# Antibody replacements against a YcfA/HicA-like protein

The target is the predicted RNA-binding protein YcfA, of the HicA-like mRNA interferase family, from Bacillota.

Target sequence: MASIKFGDIVKLLKANGFVRVRVSGSHYQYKKAGHKGTVTVPCHGKDIAIGTLLSIEKQSGLSFRQA

Starting antibody, with VH and VL each numbered sequentially: VH: QVQLPESGPRLVKPSETLSLTCSVSGELVSSSYYRWTWIRQHPGKGLEWIGNIDGSGSTDYSPSLKTRLTISIDTSKNQFYLRLNSATAADTAVYYCAREAAFILSGGRRVYWMDVWGQGTTVTVSS VL: DIVMTQSPLSLPVTPGEPASISCRSSQSLLTPNGLDLLDWYLQKPGQSPQLLIYLASIRASGVPDRFSGSGSGTYFTLKISRVEAEDVGVYYCMQGFKSPYTFGQGTKVEIK

Predicted structure:
Amino acid sequence: MASIKFGDIVKLLKANGFVRVRVSGSHYQYKKAGHKGTVTVPCHGKDIAIGTLLSIEKQSGLSFRQA
Amino acid sequence: QVQLPESGPRLVKPSETLSLTCSVSGELVSSSYYRWTWIRQHPGKGLEWIGNIDGSGSTDYSPSLKTRLTISIDTSKNQFYLRLNSATAADTAVYYCAREAAFILSGGRRVYWMDVWGQGTTVTVSS
Amino acid sequence: DIVMTQSPLSLPVTPGEPASISCRSSQSLLTPNGLDLLDWYLQKPGQSPQLLIYLASIRASGVPDRFSGSGSGTYFTLKISRVEAEDVGVYYCMQGFKSPYTFGQGTKVEIK
Repeated sequence: MASIKFGDIVKLLKANGFVRVRVSGSHYQYKKAGHKGTVTVPCHGKDIAIGTLLSIEKQSGLSFRQA
Repeated sequence: QVQLPESGPRLVKPSETLSLTCSVSGELVSSSYYRWTWIRQHPGKGLEWIGNIDGSGSTDYSPSLKTRLTISIDTSKNQFYLRLNSATAADTAVYYCAREAAFILSGGRRVYWMDVWGQGTTVTVSS
Repeated sequence: DIVMTQSPLSLPVTPGEPASISCRSSQSLLTPNGLDLLDWYLQKPGQSPQLLIYLASIRASGVPDRFSGSGSGTYFTLKISRVEAEDVGVYYCMQGFKSPYTFGQGTKVEIK
């Protein structure tokens, strides 16, 4: 289980120029100018499952591995 | 599991060179994601950053030590090193090596933190 | 050089009670990207330092939920919601904003 929380992912996405563009059900969607596609982040729970974290990394092009 | 044991002489005479080795296991010192760092702790005092080196050999040194300091890397042995010339009693400390993990920001700036530390080795500079 | 000042320097605590440590920097640690380059380390007796919090508020892997970091710019706080006996040691803040990277003086947390 990764130690990264929903709020941590949002903080790091915003630090890289992503902005929230939509809330759909239990998920927030983020976009960045010049970046293809959206990043979908769950808006629940404190810890993010590793599979969800890997999906966010693929969608965003960022690495959240460590600490 | 990443481990970073430090090694080297425990006693160094004044004016001689203080030389330490950090032996890295569980990660390659050549990794493009990490930096490799030396920190020391003087007796009864806090922590002092000495300098770091990345996998390509690029270094950053504390200005107070820069003229005496060399940090180097050997990718074939998976080690990095501290060399501090012209040792004085003020260099007496516990020396730690550490790994710096990174987060890469848009625009290429990296931000770092020390996520793994060695166990430390005590070096005394005395006649 | 950026000067890091911790308060208090000594913090006697009773197990089960909250604890709070502050760290002030002589310059802002906030990047244009909105990240504060402030980390917290714990050095337990006889051990090397270990990472607790990075980027002001993100807990390192394996660090219990009772530890939290907050603050921005020049003022930062580490809180322990309910102190346990294993939390004793010296807590250091560190800035990673500008070389040379610098630590606070340390806060010694010990049981009353």

All structures and binding effects described here are computed predictions, not laboratory measurements.

## VL L35P

Problem: What does L35P in CDR-L1 do to the starting design?

Solution: It is expected to reduce affinity. Leucine rests against K11 and A15 on the target helix, whereas the proline variant has no reliable modelled placement. Proline probably sacrifices nonpolar reach and may distort the loop.

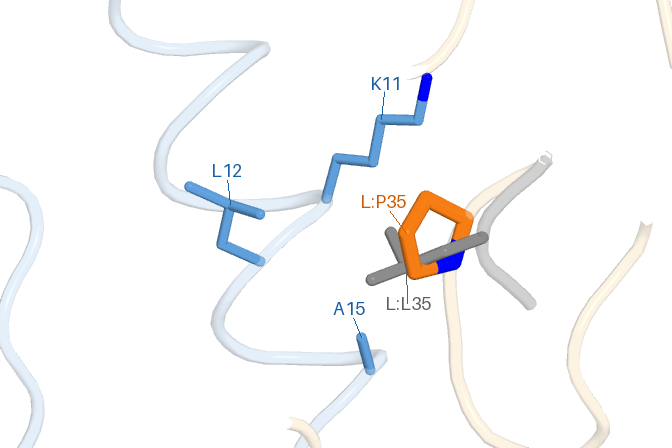
VL L35P overlaid on the earlier pose near target K11, L12 and A15, with the old side chain gray, the new orange and target residues blue. Each close-up shows one of several predicted models, with close polar atoms joined by dashes; the text counts only contacts that most of the models share.

## VL A56W

Problem: How does A56W in CDR-L2 fare?

Solution: The replacement is predicted to be deleterious. Alanine only grazes target K11, and tryptophan leaves the binding arrangement uncertain. There may be no room for its rings.

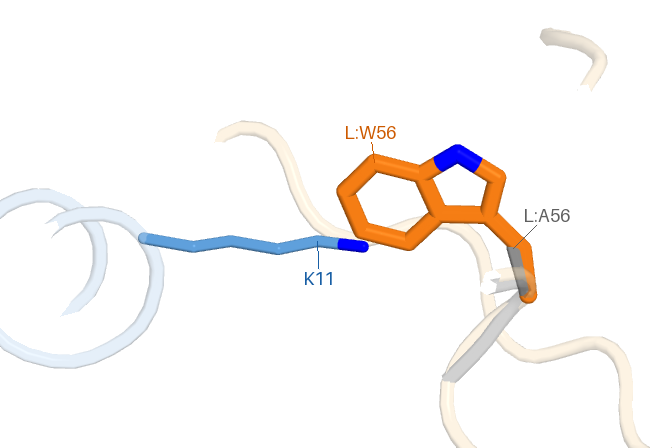
VL A56W overlaid on the earlier pose near target K11.

## VL N33M

Problem: What follows from N33M in CDR-L1?

Solution: Reduced affinity is expected. Asparagine lies against target A15 and hydrogen-bonds to its backbone. Methionine's side chain cannot donate that bond, which may explain why the variant is not confidently docked.

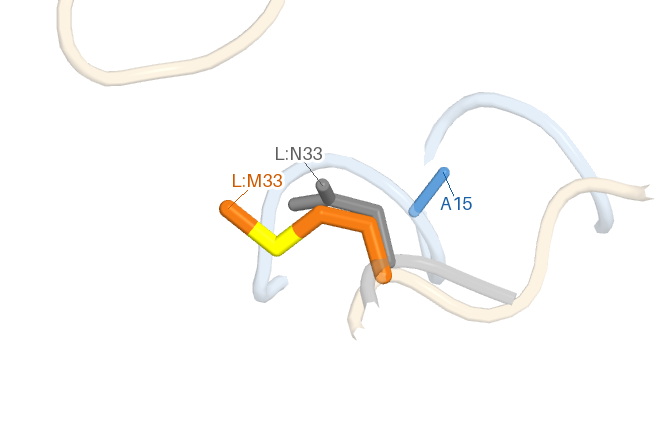
VL N33M beside target A15.

## VH A101Q and I104M

Problem: What happens when CDR-H3 takes both A101Q and I104M?

Solution: The pair is predicted to be deleterious. A101 has no consistent target contact, while I104 bonds to target N16 through its backbone. The variant's placement is unreliable, and neither replacement can be singled out.

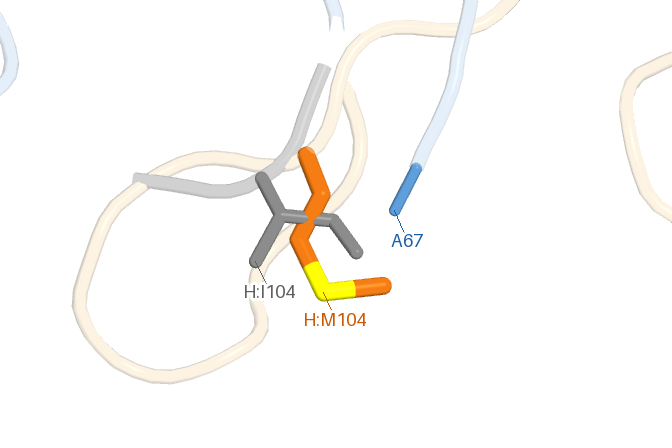
VH I104M with target A67.

## VL Y54W

Problem: How does the framework replacement Y54W compare with the current lead?

Solution: It is expected to reduce affinity. Tyrosine sits against A67, the target's terminal residue. Tryptophan yields no dependable complex, perhaps because its larger ring fits poorly.

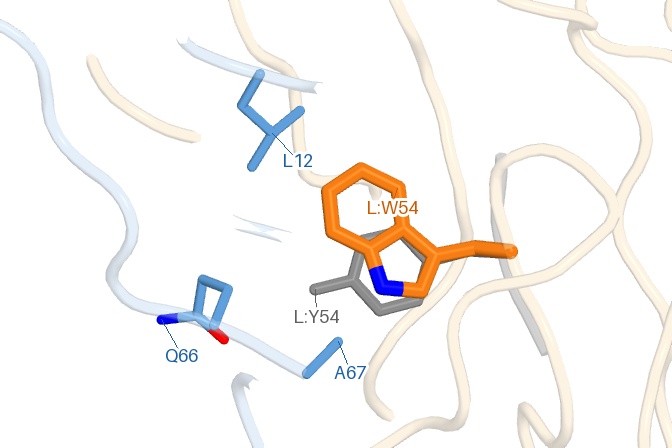
VL Y54W overlaid on the earlier pose near target L12, Q66 and A67.

## VH Y34V and VL Y54F

Problem: What comes of Y34V in CDR-H1 with framework Y54F?

Solution: A deleterious effect is predicted. VH Y34 makes no regular target contact, VL Y54 meets target A67, and the variant's geometry is uncertain. Both position 54 variants lack tyrosine's hydroxyl, but here VH Y34V could equally be responsible.

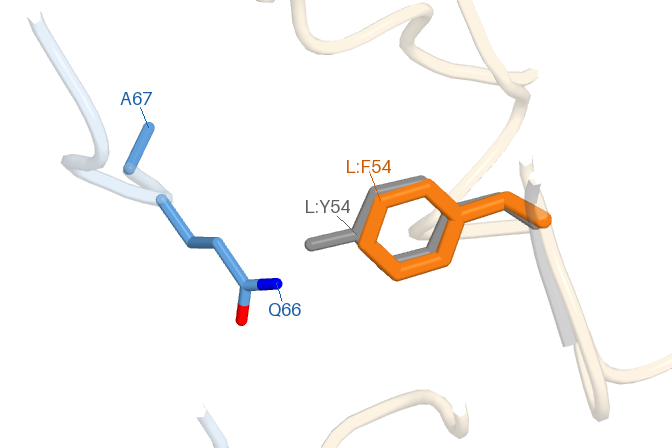
VL Y54F near target Q66 and A67.

## VH F103W and VL S57W

Problem: What is the effect of F103W in CDR-H3 with S57W in CDR-L2?

Solution: Affinity is expected to fall. VH F103 nestles against the target's hydrophobic L12, L62 and F64, and VL S57 hydrogen-bonds to target K11. No convincing arrangement emerges with the tryptophans, either of which could crowd its site.

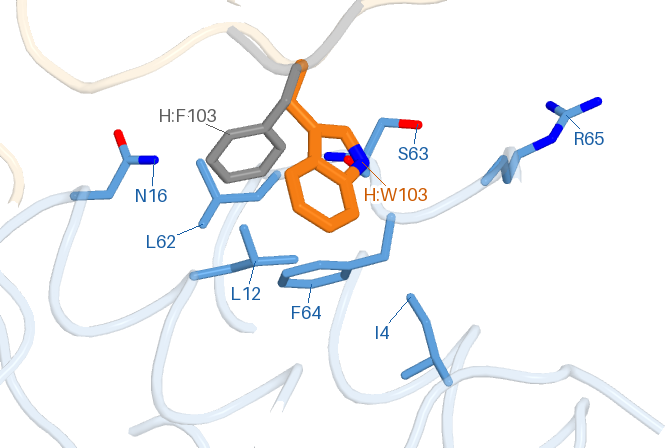
VH F103W overlaid on the earlier pose near target L12, N16, L62 and F64.

## VH Y34S and VL S99G

Problem: How do Y34S in CDR-H1 and S99G in CDR-L3 fare together?

Solution: They are predicted to be deleterious. Neither original residue consistently touches the target, and the variant cannot be placed reliably. Contacts do not explain this result.

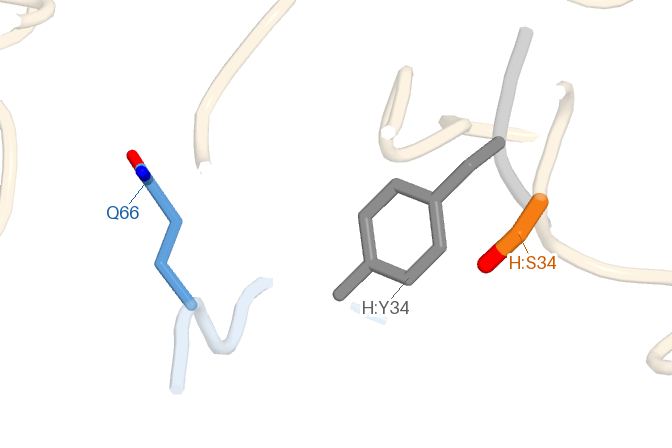
VH Y34S with target Q66.

## VH I104R and W113K

Problem: What do I104R and W113K do in CDR-H3?

Solution: They are expected to reduce affinity. I104's backbone bonds to target N16, and W113 brushes target Q66 and A67. The variant's docking is doubtful; added positive charge may suit this lysine-rich target poorly.

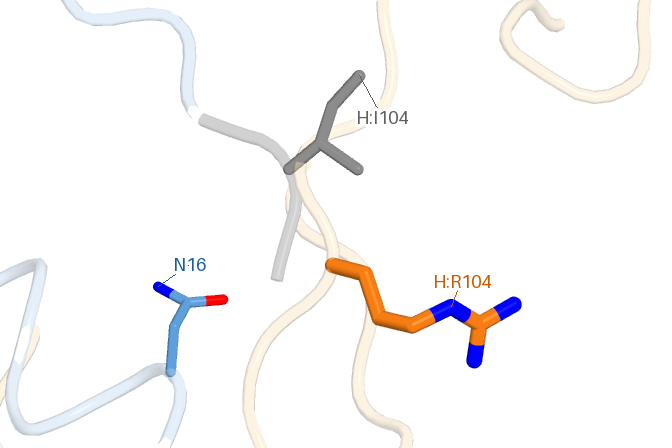
VH I104R beside target N16.

## VH Y34F and S106A

Problem: What results from Y34F in CDR-H1 with S106A in CDR-H3?

Solution: This variant is predicted to be deleterious, and its position on the target is unresolved. Y34 has no persistent contact, and S106 bonds to target N16 through its backbone, which alanine retains. The contacts offer no clear cause.

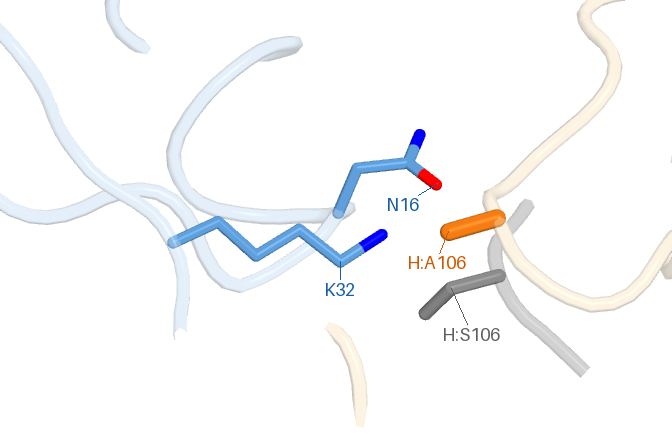
VH S106A overlaid on the earlier pose near target N16 and K32.

## VH A101Q and L105F

Problem: How does CDR-H3 respond to A101Q with L105F?

Solution: Lower affinity is expected. L105 leans on target A15, A101 lacks a regular partner, and the variant has no trustworthy placement. Phenylalanine may be too bulky, although A101Q now appears in two unfavorable pairs.

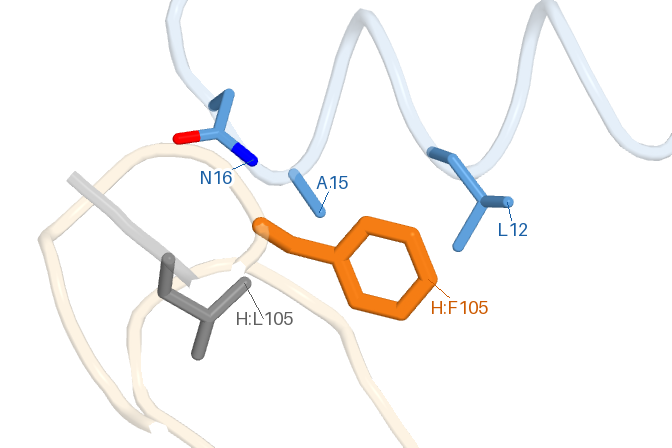
VH L105F near target L12, A15 and N16.

## VH Y33K and D115N

Problem: What follows from Y33K in CDR-H1 with D115N in CDR-H3?

Solution: The pair is predicted to be beneficial, and this variant becomes the current lead. Position 33 has no consistent target contact before or after. D115 has none either, but N115 hydrogen-bonds to the backbone of target Q66. An amide can donate a bond where a carboxylate cannot, a plausible advantage, though neither replacement is tested alone.

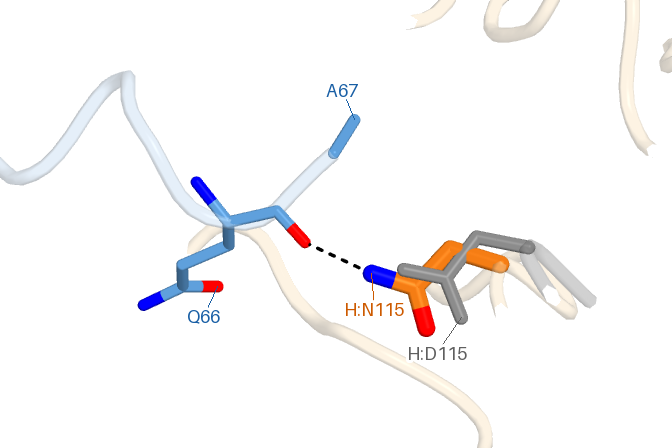
VH D115N near target Q66 and A67.

## VL R59Y

Problem: What does R59Y in CDR-L2 do to the current lead?

Solution: It is expected to reduce affinity. In the lead, R59 bonds through its backbone to target S3 and forms a salt bridge with target D47, despite lying near the positive target K5. Tyrosine gives an uncertain complex, suggesting that arginine contributes more than the repulsion costs.

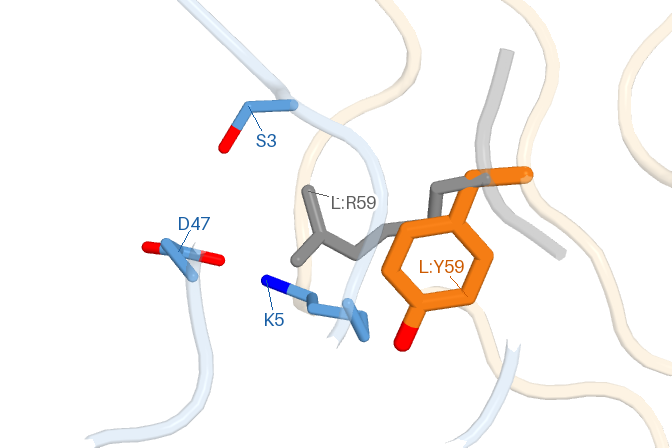
VL R59Y near target S3, K5 and D47.

## VH F103T and VL A60N

Problem: How does F103T in CDR-H3 fare with A60N in CDR-L2?

Solution: The combination is predicted to be strongly deleterious. VH F103 covers target L12, N16, L62 and F64, while VL A60's backbone bonds to target S3. No dependable docking remains. Small, polar threonine probably leaves the hydrophobic patch uncovered, though A60N may contribute.

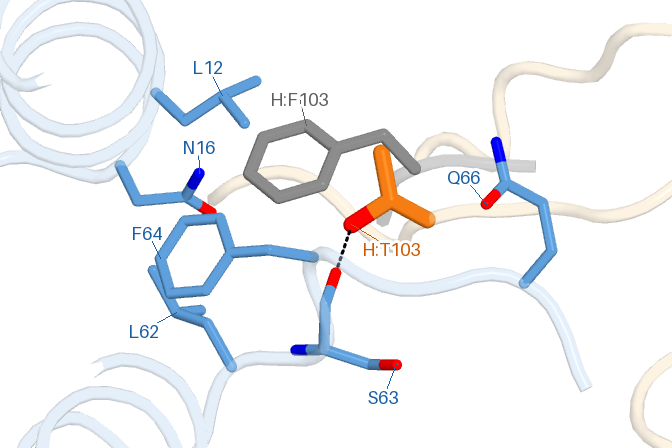
VH F103T near target L12, N16, L62 and F64.

## VH F103V and S106P

Problem: What happens with F103V and S106P in CDR-H3?

Solution: Affinity is expected to drop sharply. In the lead, F103 covers the hydrophobic patch and S106 hydrogen-bonds to target N16 through both backbone and side chain. The variant's arrangement is unclear. Valine lacks phenylalanine's reach, and proline lacks both a hydroxyl and a backbone NH, so either could matter.

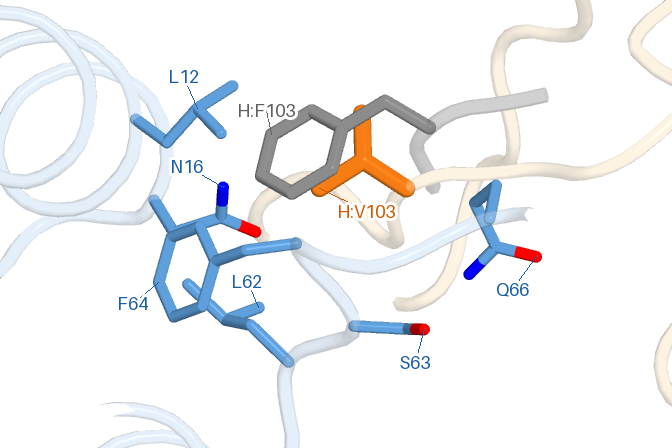
VH F103V near target L12, N16, L62 and F64.

## VH I104P

Problem: What is the effect of I104P in CDR-H3?

Solution: It is expected to enhance affinity greatly and is carried forward. Proline keeps isoleucine's backbone bond to target N16, presumably through its carbonyl. VH S106 trades hydrogen bonding with N16 for a backbone-to-backbone bond with target A15. VH R99 gains a bond to the backbone of target A67, while VH W113 loses its packing there. Proline may hold the loop in a favorable shape, which the flexible methionine and arginine would not.

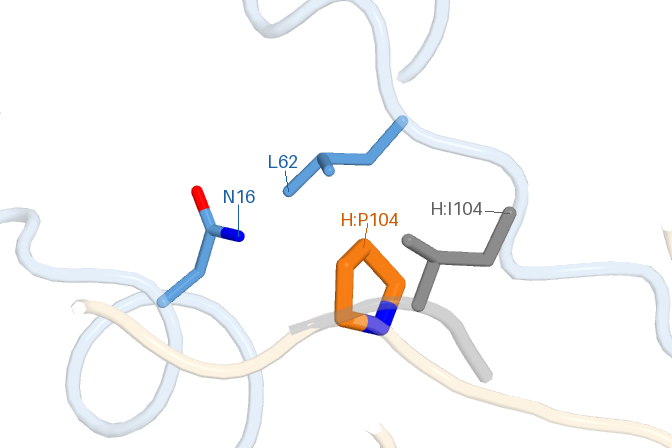
VH I104P near target N16 and L62.

## VH S106A and VL S57T

Problem: What comes of S106A in CDR-H3 with S57T in CDR-L2?

Solution: The pair is predicted to be beneficial, and both replacements are kept. VH A106 preserves serine's backbone bond to target A15 and its packing against target N16. VL S57 only skims target D8 and K11, whereas T57 hydrogen-bonds to D8, perhaps because branching orients its hydroxyl. Credit cannot be divided, and the earlier unfavorable S106A variant has a different partner replacement and background.

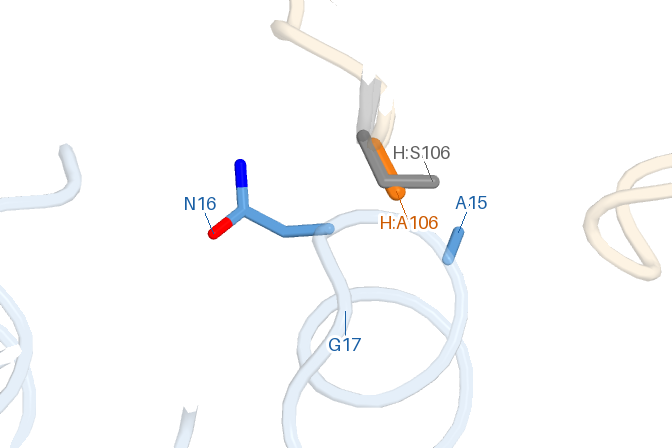
VH S106A near target A15, N16 and G17.

## The resulting design

The best design carries VH Y33K, I104P, S106A and D115N with VL S57T. Its modelled interface is confident, and its predicted binding is far better than the starting design's.

Final sequence: VH: QVQLPESGPRLVKPSETLSLTCSVSGELVSSSKYRWTWIRQHPGKGLEWIGNIDGSGSTDYSPSLKTRLTISIDTSKNQFYLRLNSATAADTAVYYCAREAAFPLAGGRRVYWMNVWGQGTTVTVSS VL: DIVMTQSPLSLPVTPGEPASISCRSSQSLLTPNGLDLLDWYLQKPGQSPQLLIYLATIRASGVPDRFSGSGSGTYFTLKISRVEAEDVGVYYCMQGFKSPYTFGQGTKVEIK

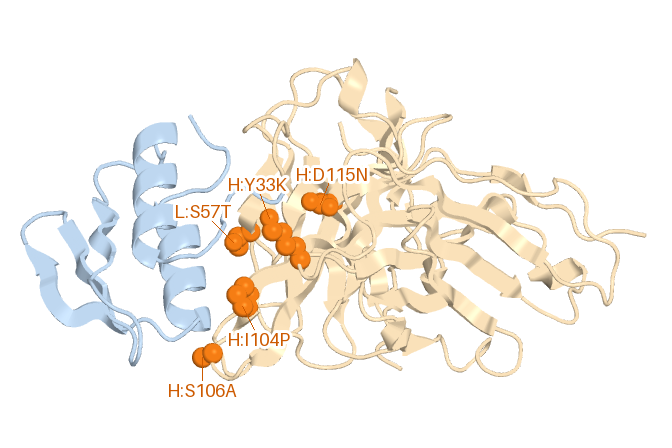
The final complex, with the target pale blue, the antibody pale orange and side chains that differ from the start as orange spheres.

## What this target wants

The predictions favor phenylalanine at VH 103 over target L12, L62 and F64. Beside it, proline at VH 104 and a small residue at VH 106 present backbone groups to target N16 and A15.

On VL, they favor aliphatic L35 and I58 along the target helix, an amide at 33 for target A15's backbone, a small hydroxyl-bearing residue at 57 for target D8, and arginine at 59 near target S3.

They disfavor tryptophan at VL 54 or 56, proline at VL 35, methionine at VL 33 and tyrosine at VL 59. Replacing VH F103 or Y34 also looks risky, although that evidence comes only from paired replacements.